A tryptophan, the only one in the target sequence, sits on a strand at a binding site otherwise made of helices and loops. The target is a helix-turn-helix protein, possibly just one domain of it, and the binder is a 94-residue minibinder that meets it with two helices. All structures and binding effects here come from computer prediction, not from experiments.

Target: MKYAHEVIDLLAPYPGRQFRMAEIVRYVEPQANGVARQRVHKGVLRVLKSLEEHGQVEIQPAAEAGGFARYSWKVRHQVVANRDRNRDNIGRAFAP

Starting binder: HEEREERRAKLKALLQFFYETQERLARLGRKIKGAKSKKEKKRYEKKFIETLFLAELAIKMIPEAIKKEEEEEEGEGEGERRRRRRRRRRRRRQ

Co-folded model of the target and the binder:
């Protein structure tokens, strides 16, 4: 996946911080314009969707028409602090 | 100050991400083994390969962030020593 390093590099230091696509594209390829910028946009979106599928990025769609989606590195909480006898590593029992 | 905090937050996030990729790889491995069609198996295999890529990337990025932290701790003192060395060179310009 092209741009994965740059996207993680930008987002991972700031869990919970909201980024717009334009901000991410500018970080990844600040000189891109026109068609090249559209290609960067598609590549970045592919990475963000993969990271969302992996549970690492939250995608918040635009709240209003004409608004912009927001992307953030997922904030992790210590939700496993009260784990009793279930294993977390393989076949987590919480998945239905 | 903020740069150091950001780097430490990045390291924590990368470590957590790596552990989650390991859990996901194990889960995908079982889904591949239990897949009932060739199409379903290929879908999980593709996700497995993507997860491997991300896990390898996280492992690569962790040492990079550590290396930068060590350089910044030394860099604050280096600026003053370099200024003193330049002044000495000018005095010895012969």
């Amino acid at each position: 996946m092209k741009y994965a390093h740059e996207v993680i590099d930008l987002l991972a230091p700031y869990p919970g911080r909201q980024f717009r696509m334009a901000e991410i594209v500018r970080y990844v390829e600040p000189q891109a314009n026109g068609v090249a910028r559209q290609r960067v946009h598609k590549g970045v979106l592919r990475v963000l969707k993969s990271l969302e599928e992996h549970g690492q990025v939250e995608i918040q769609p635009a709240a209003e028409a004409g608004g912009f989606a927001r992307y953030s590195w997922k904030v992790r909480h210590q939700v496993v602090a009260n784990r009793d006898r279930n294993r977390d590593n393989i076949g987590r029992a919480f998945a239905p | 100050h903020e740069e150091r905090e950001e780097r430490r937050a990045k390291l924590k996030a990368l470590l957590q991400f790596f552990y989650e990729t390991q859990e996901r790889l194990a889960r995908l491995g079982r889904k591949i083994k239990g897949a009932k069609s060739k199409k379903e198996k290929k879908r999980y295999e593709k996700k497995f390969i993507e997860t491997l890529f991300l896990a390898e990337l996280a492992i690569k990025m962790i040492p990079e962030a550590i290396k930068k932290e060590e350089e910044e701790e030394e860099g604050e003192g280096e600026g003053e020593r370099r200024r003193r060395r330049r002044r000495r060179r000018r005095r010895r310009r012969q």

Changes always refer to binder residues. Each candidate is made from, and compared with, the best design so far.

What happens when E20G, T51M and M61T are made together?

Prediction: They greatly destabilize the complex and are dropped. No reliable pose emerges. In the starting design, E20 bonds to target Q56 and R76, T51 hydrogen-bonds to target H54, and M61 lies against target H5, I8 and D9. Glycine and methionine cannot supply those polar side-chain bonds, and threonine has less reach than methionine, so any change could be responsible.

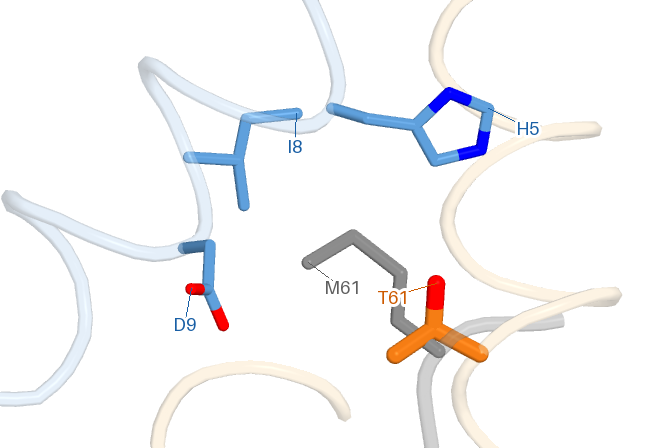
M61T near target H5, I8 and D9, with the old side chain gray, the new one orange and target residues blue. Only one of the repeated predictions is pictured each time, with dashes for its possible hydrogen bonds; the text follows the consensus of the predictions, so the two can differ.

How does a candidate with Q16N, R24K and M61Y fare?

Prediction: The combination is very damaging and is discarded. Q16 had rested against target R76, and R24 against target H54. Both get shorter while position 61 gains a ring, but without a dependable pose the causes cannot be separated.

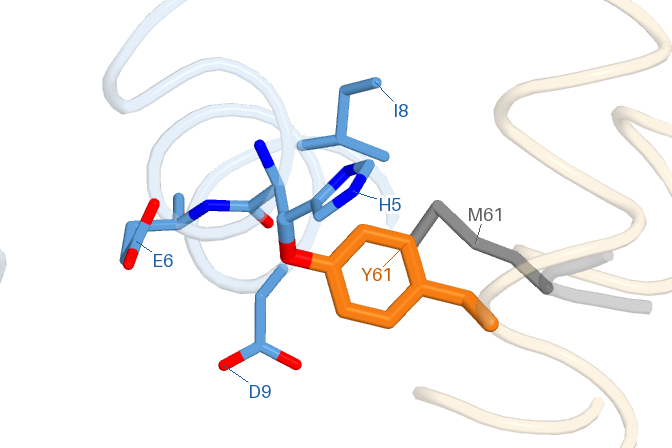
M61Y beside target H5, E6, I8 and D9.

What do K47E, L54I and M61P do to helix 2?

Prediction: They strongly destabilize the complex and are not kept. The pose is uncertain, though each is suspect. Glutamate would repel target E53, formerly K47's salt-bridge partner; isoleucine reshapes the contact with target M1, L51 and H54; and proline disrupts helices.

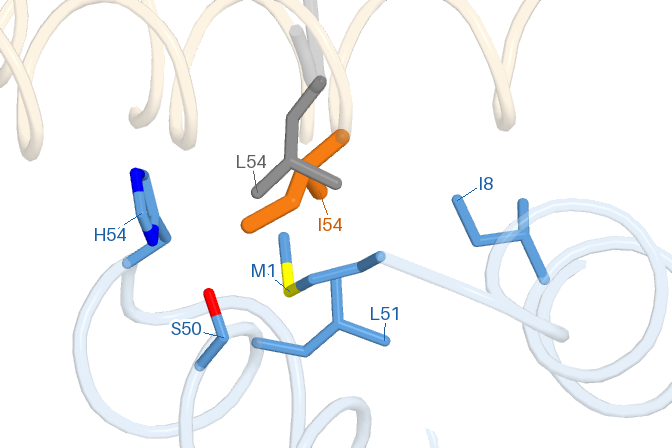
L54I overlaid on the earlier pose, with target M1, I8, S50, L51 and H54.

What comes of A13S alone, in helix 1?

Prediction: It is advantageous, giving a new best design so far. Alanine simply touched target A12 and W73. Serine keeps those contacts and hydrogen-bonds to both W73 and the A12 backbone. Its small hydroxyl probably satisfies these polar groups without crowding them, outweighing the loss of binder L57's contact with target I8.

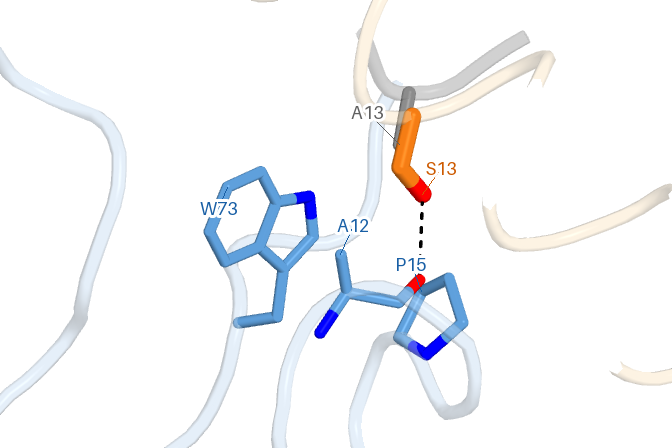
A13S with target A12, P15 and W73.

With S13 in place, what about A9H, Q16L and F53L?

Prediction: This trio destabilizes the complex and is set aside. Binder H9 and L16 still meet target P13 and R76, respectively, but L53 loses the phenylalanine's hold on target M1 and A4, and the pose shifts. The missing ring is a plausible cause, though not an isolated one.

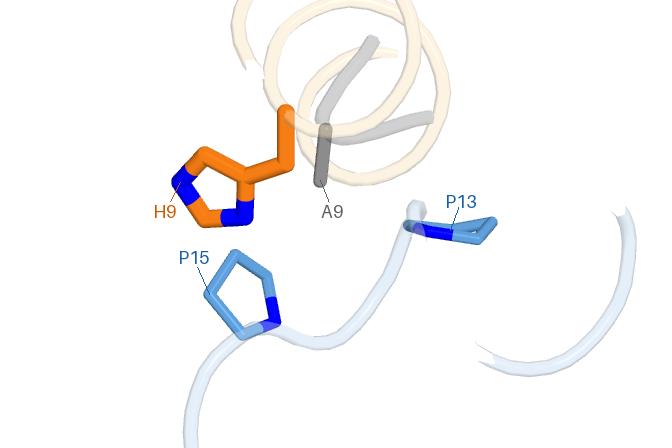
A9H near target P13 and P15.

Do S13V, Y19L and I62M help or hurt?

Prediction: Together they are damaging and are left behind. Positions 19 and 62 make no lasting target contact before or after. Valine still touches target A12 and W73 but cannot form serine's hydrogen bonds, the likeliest explanation. Nearby, binder A9, K10 and F17 also lose contacts.

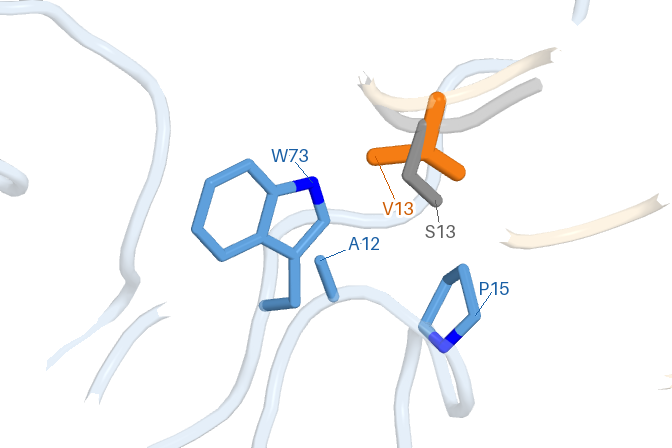
S13V with target A12, P15 and W73.

How does the binder respond to L14F, K47F and I62T?

Prediction: The complex is severely destabilized, so none is kept. No trustworthy pose is found. K47F removes the charge that paired with target E53. L14 only grazed target I8 and I62 had no steady partner, so those changes might instead disturb the binder's own packing.

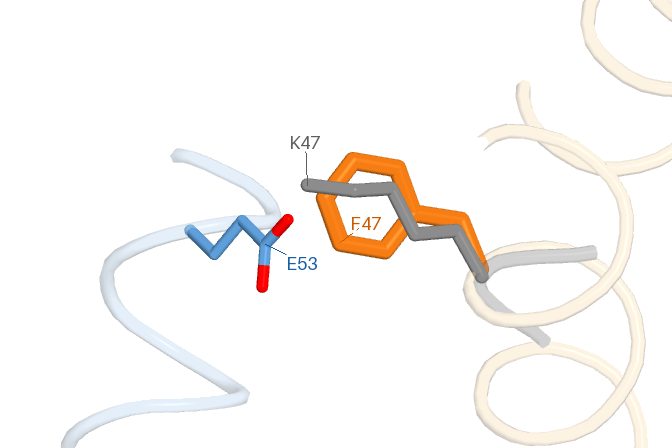
K47F overlaid on the earlier pose, near target E53.

What follows from L15I, Q16N and F17I, three neighbors in helix 1?

Prediction: The set is damaging and is rejected. Binder N16 trades contact with target R76 for a hydrogen bond to Q56. I17 still reaches target Q56 and W73 but not L51, suggesting that the larger ring fills this space better. Position 15 stays off the interface.

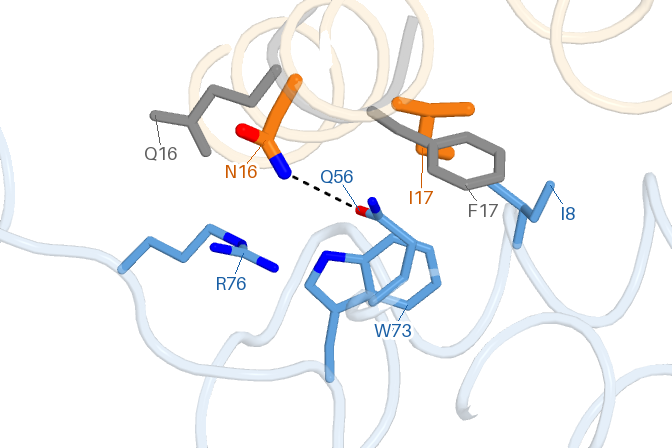
F17I and Q16N among target I8, Q56, W73 and R76.

What is the effect of E50T by itself?

Prediction: It is tolerated, with no clear gain, so E50 stays. Threonine removes a negative charge near target E53 and still touches target H54, but gives up contact with target M1 and a hydrogen bond to target S50. These effects may cancel.

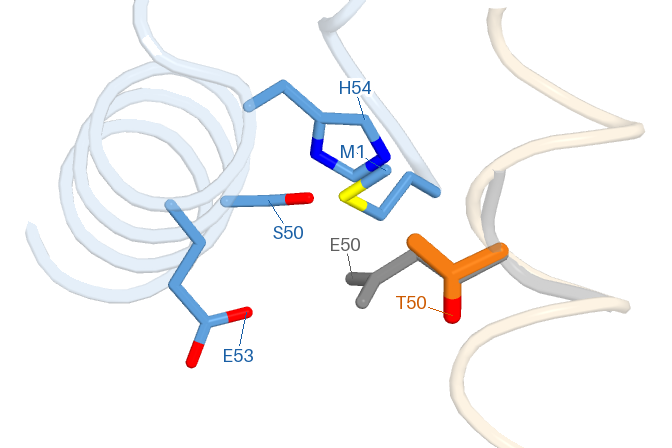
E50T with target M1, S50, E53 and H54.

And M61F by itself?

Prediction: This single change greatly destabilizes the complex, and methionine stays. With phenylalanine there is no convincing pose. Methionine's slender, flexible chain probably fits along target H5, I8 and D9 in a way a rigid ring cannot. Position 61 could therefore account for the earlier candidates that altered it, although they carried other changes.

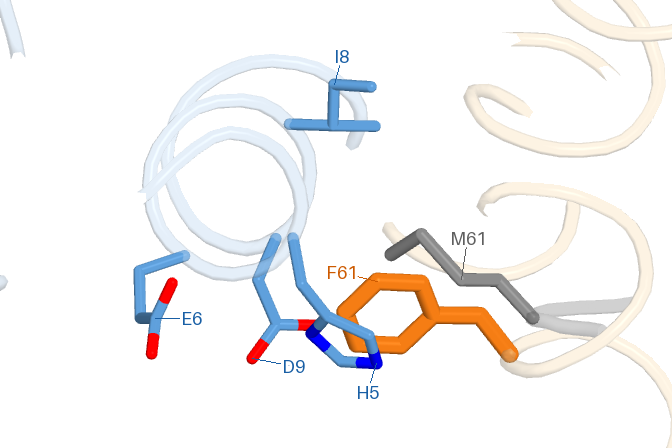
M61F overlaid on the earlier pose, beside target H5, E6, I8 and D9.

Where do K12N, L54I and I59M lead?

Prediction: They are highly damaging and go no further. Positions 12 and 59 have no steady target partner either way. Binder I54 keeps target M1 and H54 but loses L51, while binder F53 loses target A4. Branching close to the backbone may leave this hydrophobic patch poorly filled.

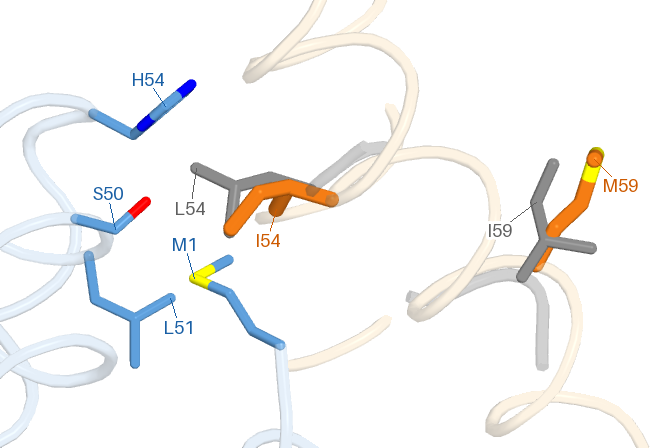
L54I and I59M, with target M1, S50, L51 and H54.

What results from E6A, Y19K and L54F?

Prediction: They stabilize the complex, and all three enter the best design so far. Binder F54 keeps leucine's contacts with target M1, L51 and H54 and extends to I8 and S50. Binder A6 still touches target Y14 without glutamate's hydrogen bond, and K19 has no steady contact. Fuller packing by the ring is the likely benefit, though it was not tested alone.

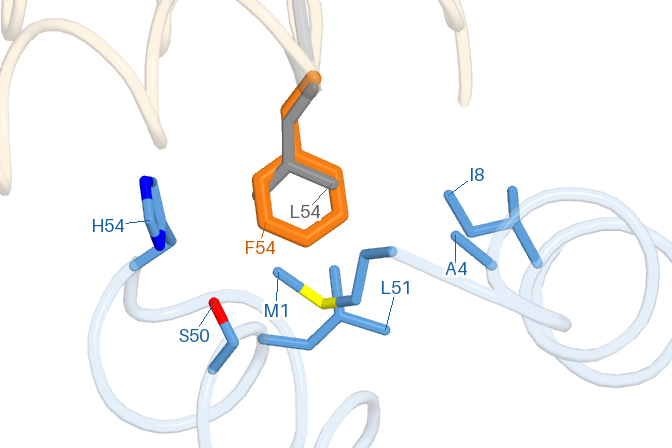
L54F among target M1, A4, I8, S50, L51 and H54.

How do K10L, S13N and E20D affect that design?

Prediction: The combination is advantageous and becomes the best design so far. Binder L10 gives up the salt bridge to target D9, keeping only its contact with P13. N13 retains the bond to the target's A12 backbone and touches W73 without bonding to it. D20 keeps the salt bridge to target R76 and adds a hydrogen bond to Q56, while binder R24 gains one to target H54. These new bonds may outweigh the losses, but no single change can be credited.

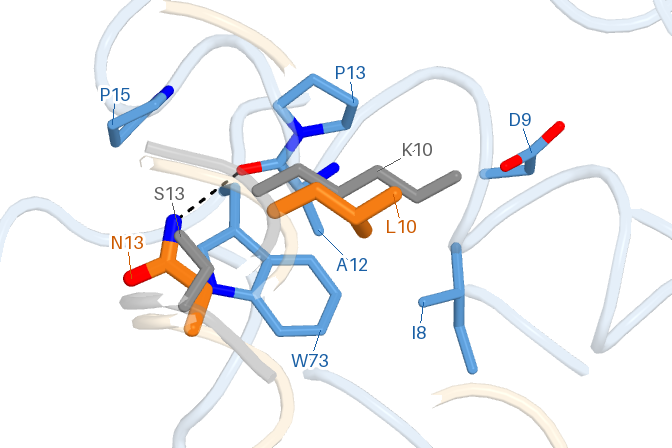
K10L and S13N with target I8, D9, A12, P13, P15 and W73.

What about L10F, K12A and R90I?

Prediction: They are tolerated but leave stability about level, and are not adopted. Binder F10 spreads from target P13 onto I8, D9 and A12, while binder A9 loses P13. Positions 12 and 90 remain without steady partners. Here, broader contact brings no evident benefit.

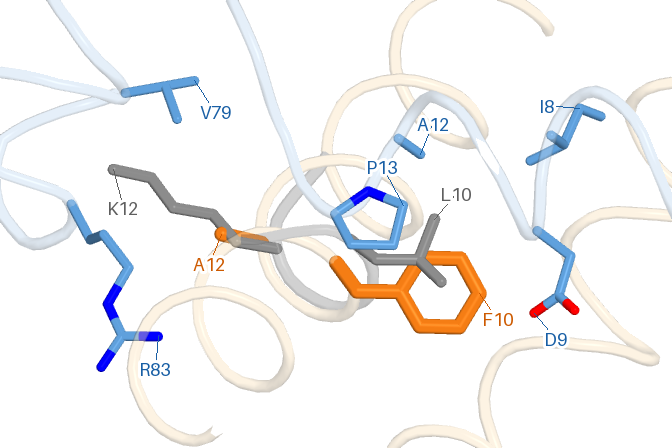
L10F and K12A, with target I8, D9, A12, P13, V79 and R83.

How does the complex take Q16S, F17Y and E64H?

Prediction: It is sharply destabilized, and the candidate is dropped. Binder S16 hydrogen-bonds to target R76, and Y17 adds target W73 to its contacts. However, H64 loses glutamate's hydrogen bond to target H5, binder D20 loses its bond to Q56, and binder R24 its salt bridge to E53. Those polar losses may explain the result.

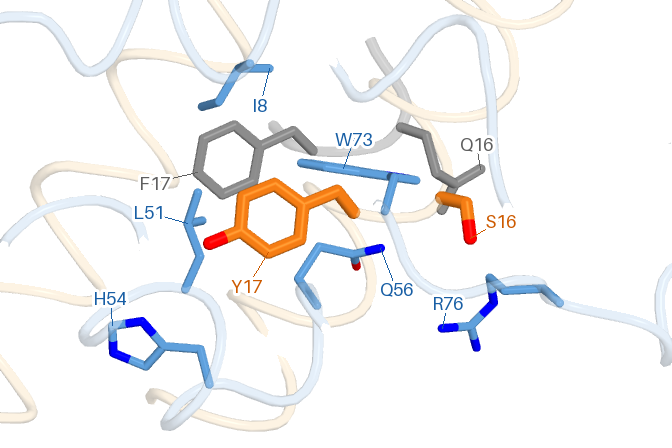
F17Y and Q16S among target I8, L51, H54, Q56, W73 and R76.

What do N13W, R24L and M61W bring?

Prediction: The damage is large, and none is retained. No pose can be trusted. Bulky tryptophans replace the asparagine by target A12 and the methionine by target H5, possibly crowding both spots. Leucine also cannot reproduce R24's polar bonds to target E53 and H54.

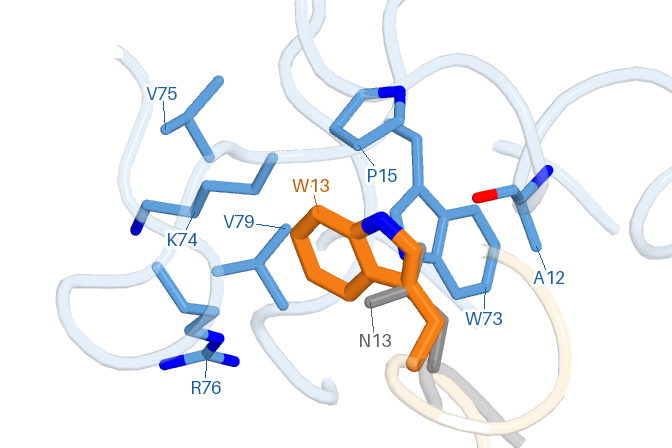
N13W with target A12, P15, W73, K74, V75, R76 and V79.

What does R89F do, near the binder's C-terminus?

Prediction: It is tolerated, making essentially no difference, and R89 stays. Neither side chain holds a contact with the target, which probably explains the indifference.

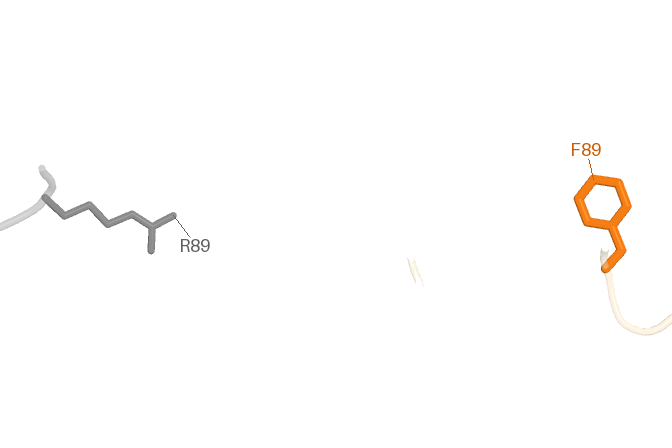
R89F, with no target residue close enough to show.

How do N13Q, F17L and M61L compare?

Prediction: They strongly destabilize the complex and are discarded. Binder Q13 bonds to target W73 instead of the A12 backbone. L17 loses target L51, and L61 keeps only target H5, losing I8 and D9. Though chemically conservative, these changes seem to loosen both helices' fit.

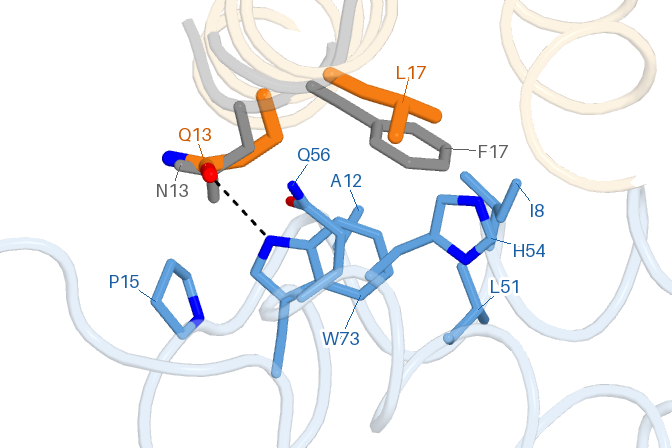
N13Q and F17L with target I8, A12, P15, L51, H54, Q56 and W73.

The overall best design carries E6A, K10L, A13N, Y19K, E20D and L54F. It is predicted to form a far more stable complex than the starting binder, with a confidently modelled interface.

Final binder: HEEREARRALLKNLLQFFKDTQERLARLGRKIKGAKSKKEKKRYEKKFIETLFFAELAIKMIPEAIKKEEEEEEGEGEGERRRRRRRRRRRRRQ

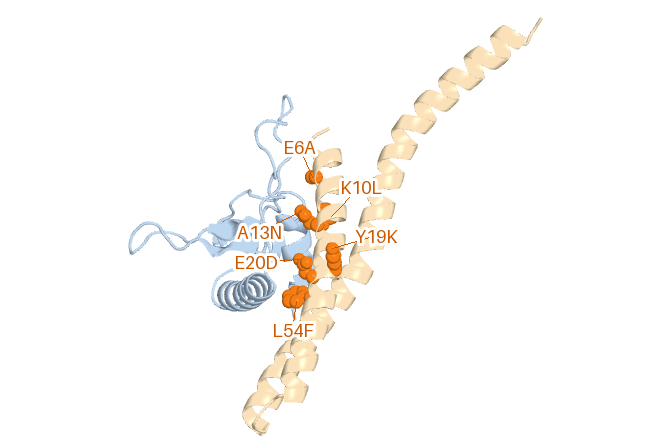
The final complex, with the target pale blue, the binder pale orange and side chains that differ from the start as orange spheres.

The predictions favor a binder with a closely fitted hydrophobic center: F54 against target M1, I8, L51 and H54, F17 against L51 and Q56, F53 and L57 along the target's N-terminal stretch, and flexible M61 across H5, I8 and D9. Position 13 suits a small polar side chain, serine or asparagine, that can bond to the target's A12 backbone beside W73. Around these, the favored design places D20 by target Q56 and R76, R24 and K47 by E53, T51 by H54, and E64 by H5.

The predictions argue against replacing M61, most directly with phenylalanine. They also disfavor isoleucine at 54, aliphatic replacements for F17 or F53, and valine or larger residues such as glutamine and tryptophan at 13, although these were only tried alongside other changes. Positions 10, 50 and 89 appear more forgiving.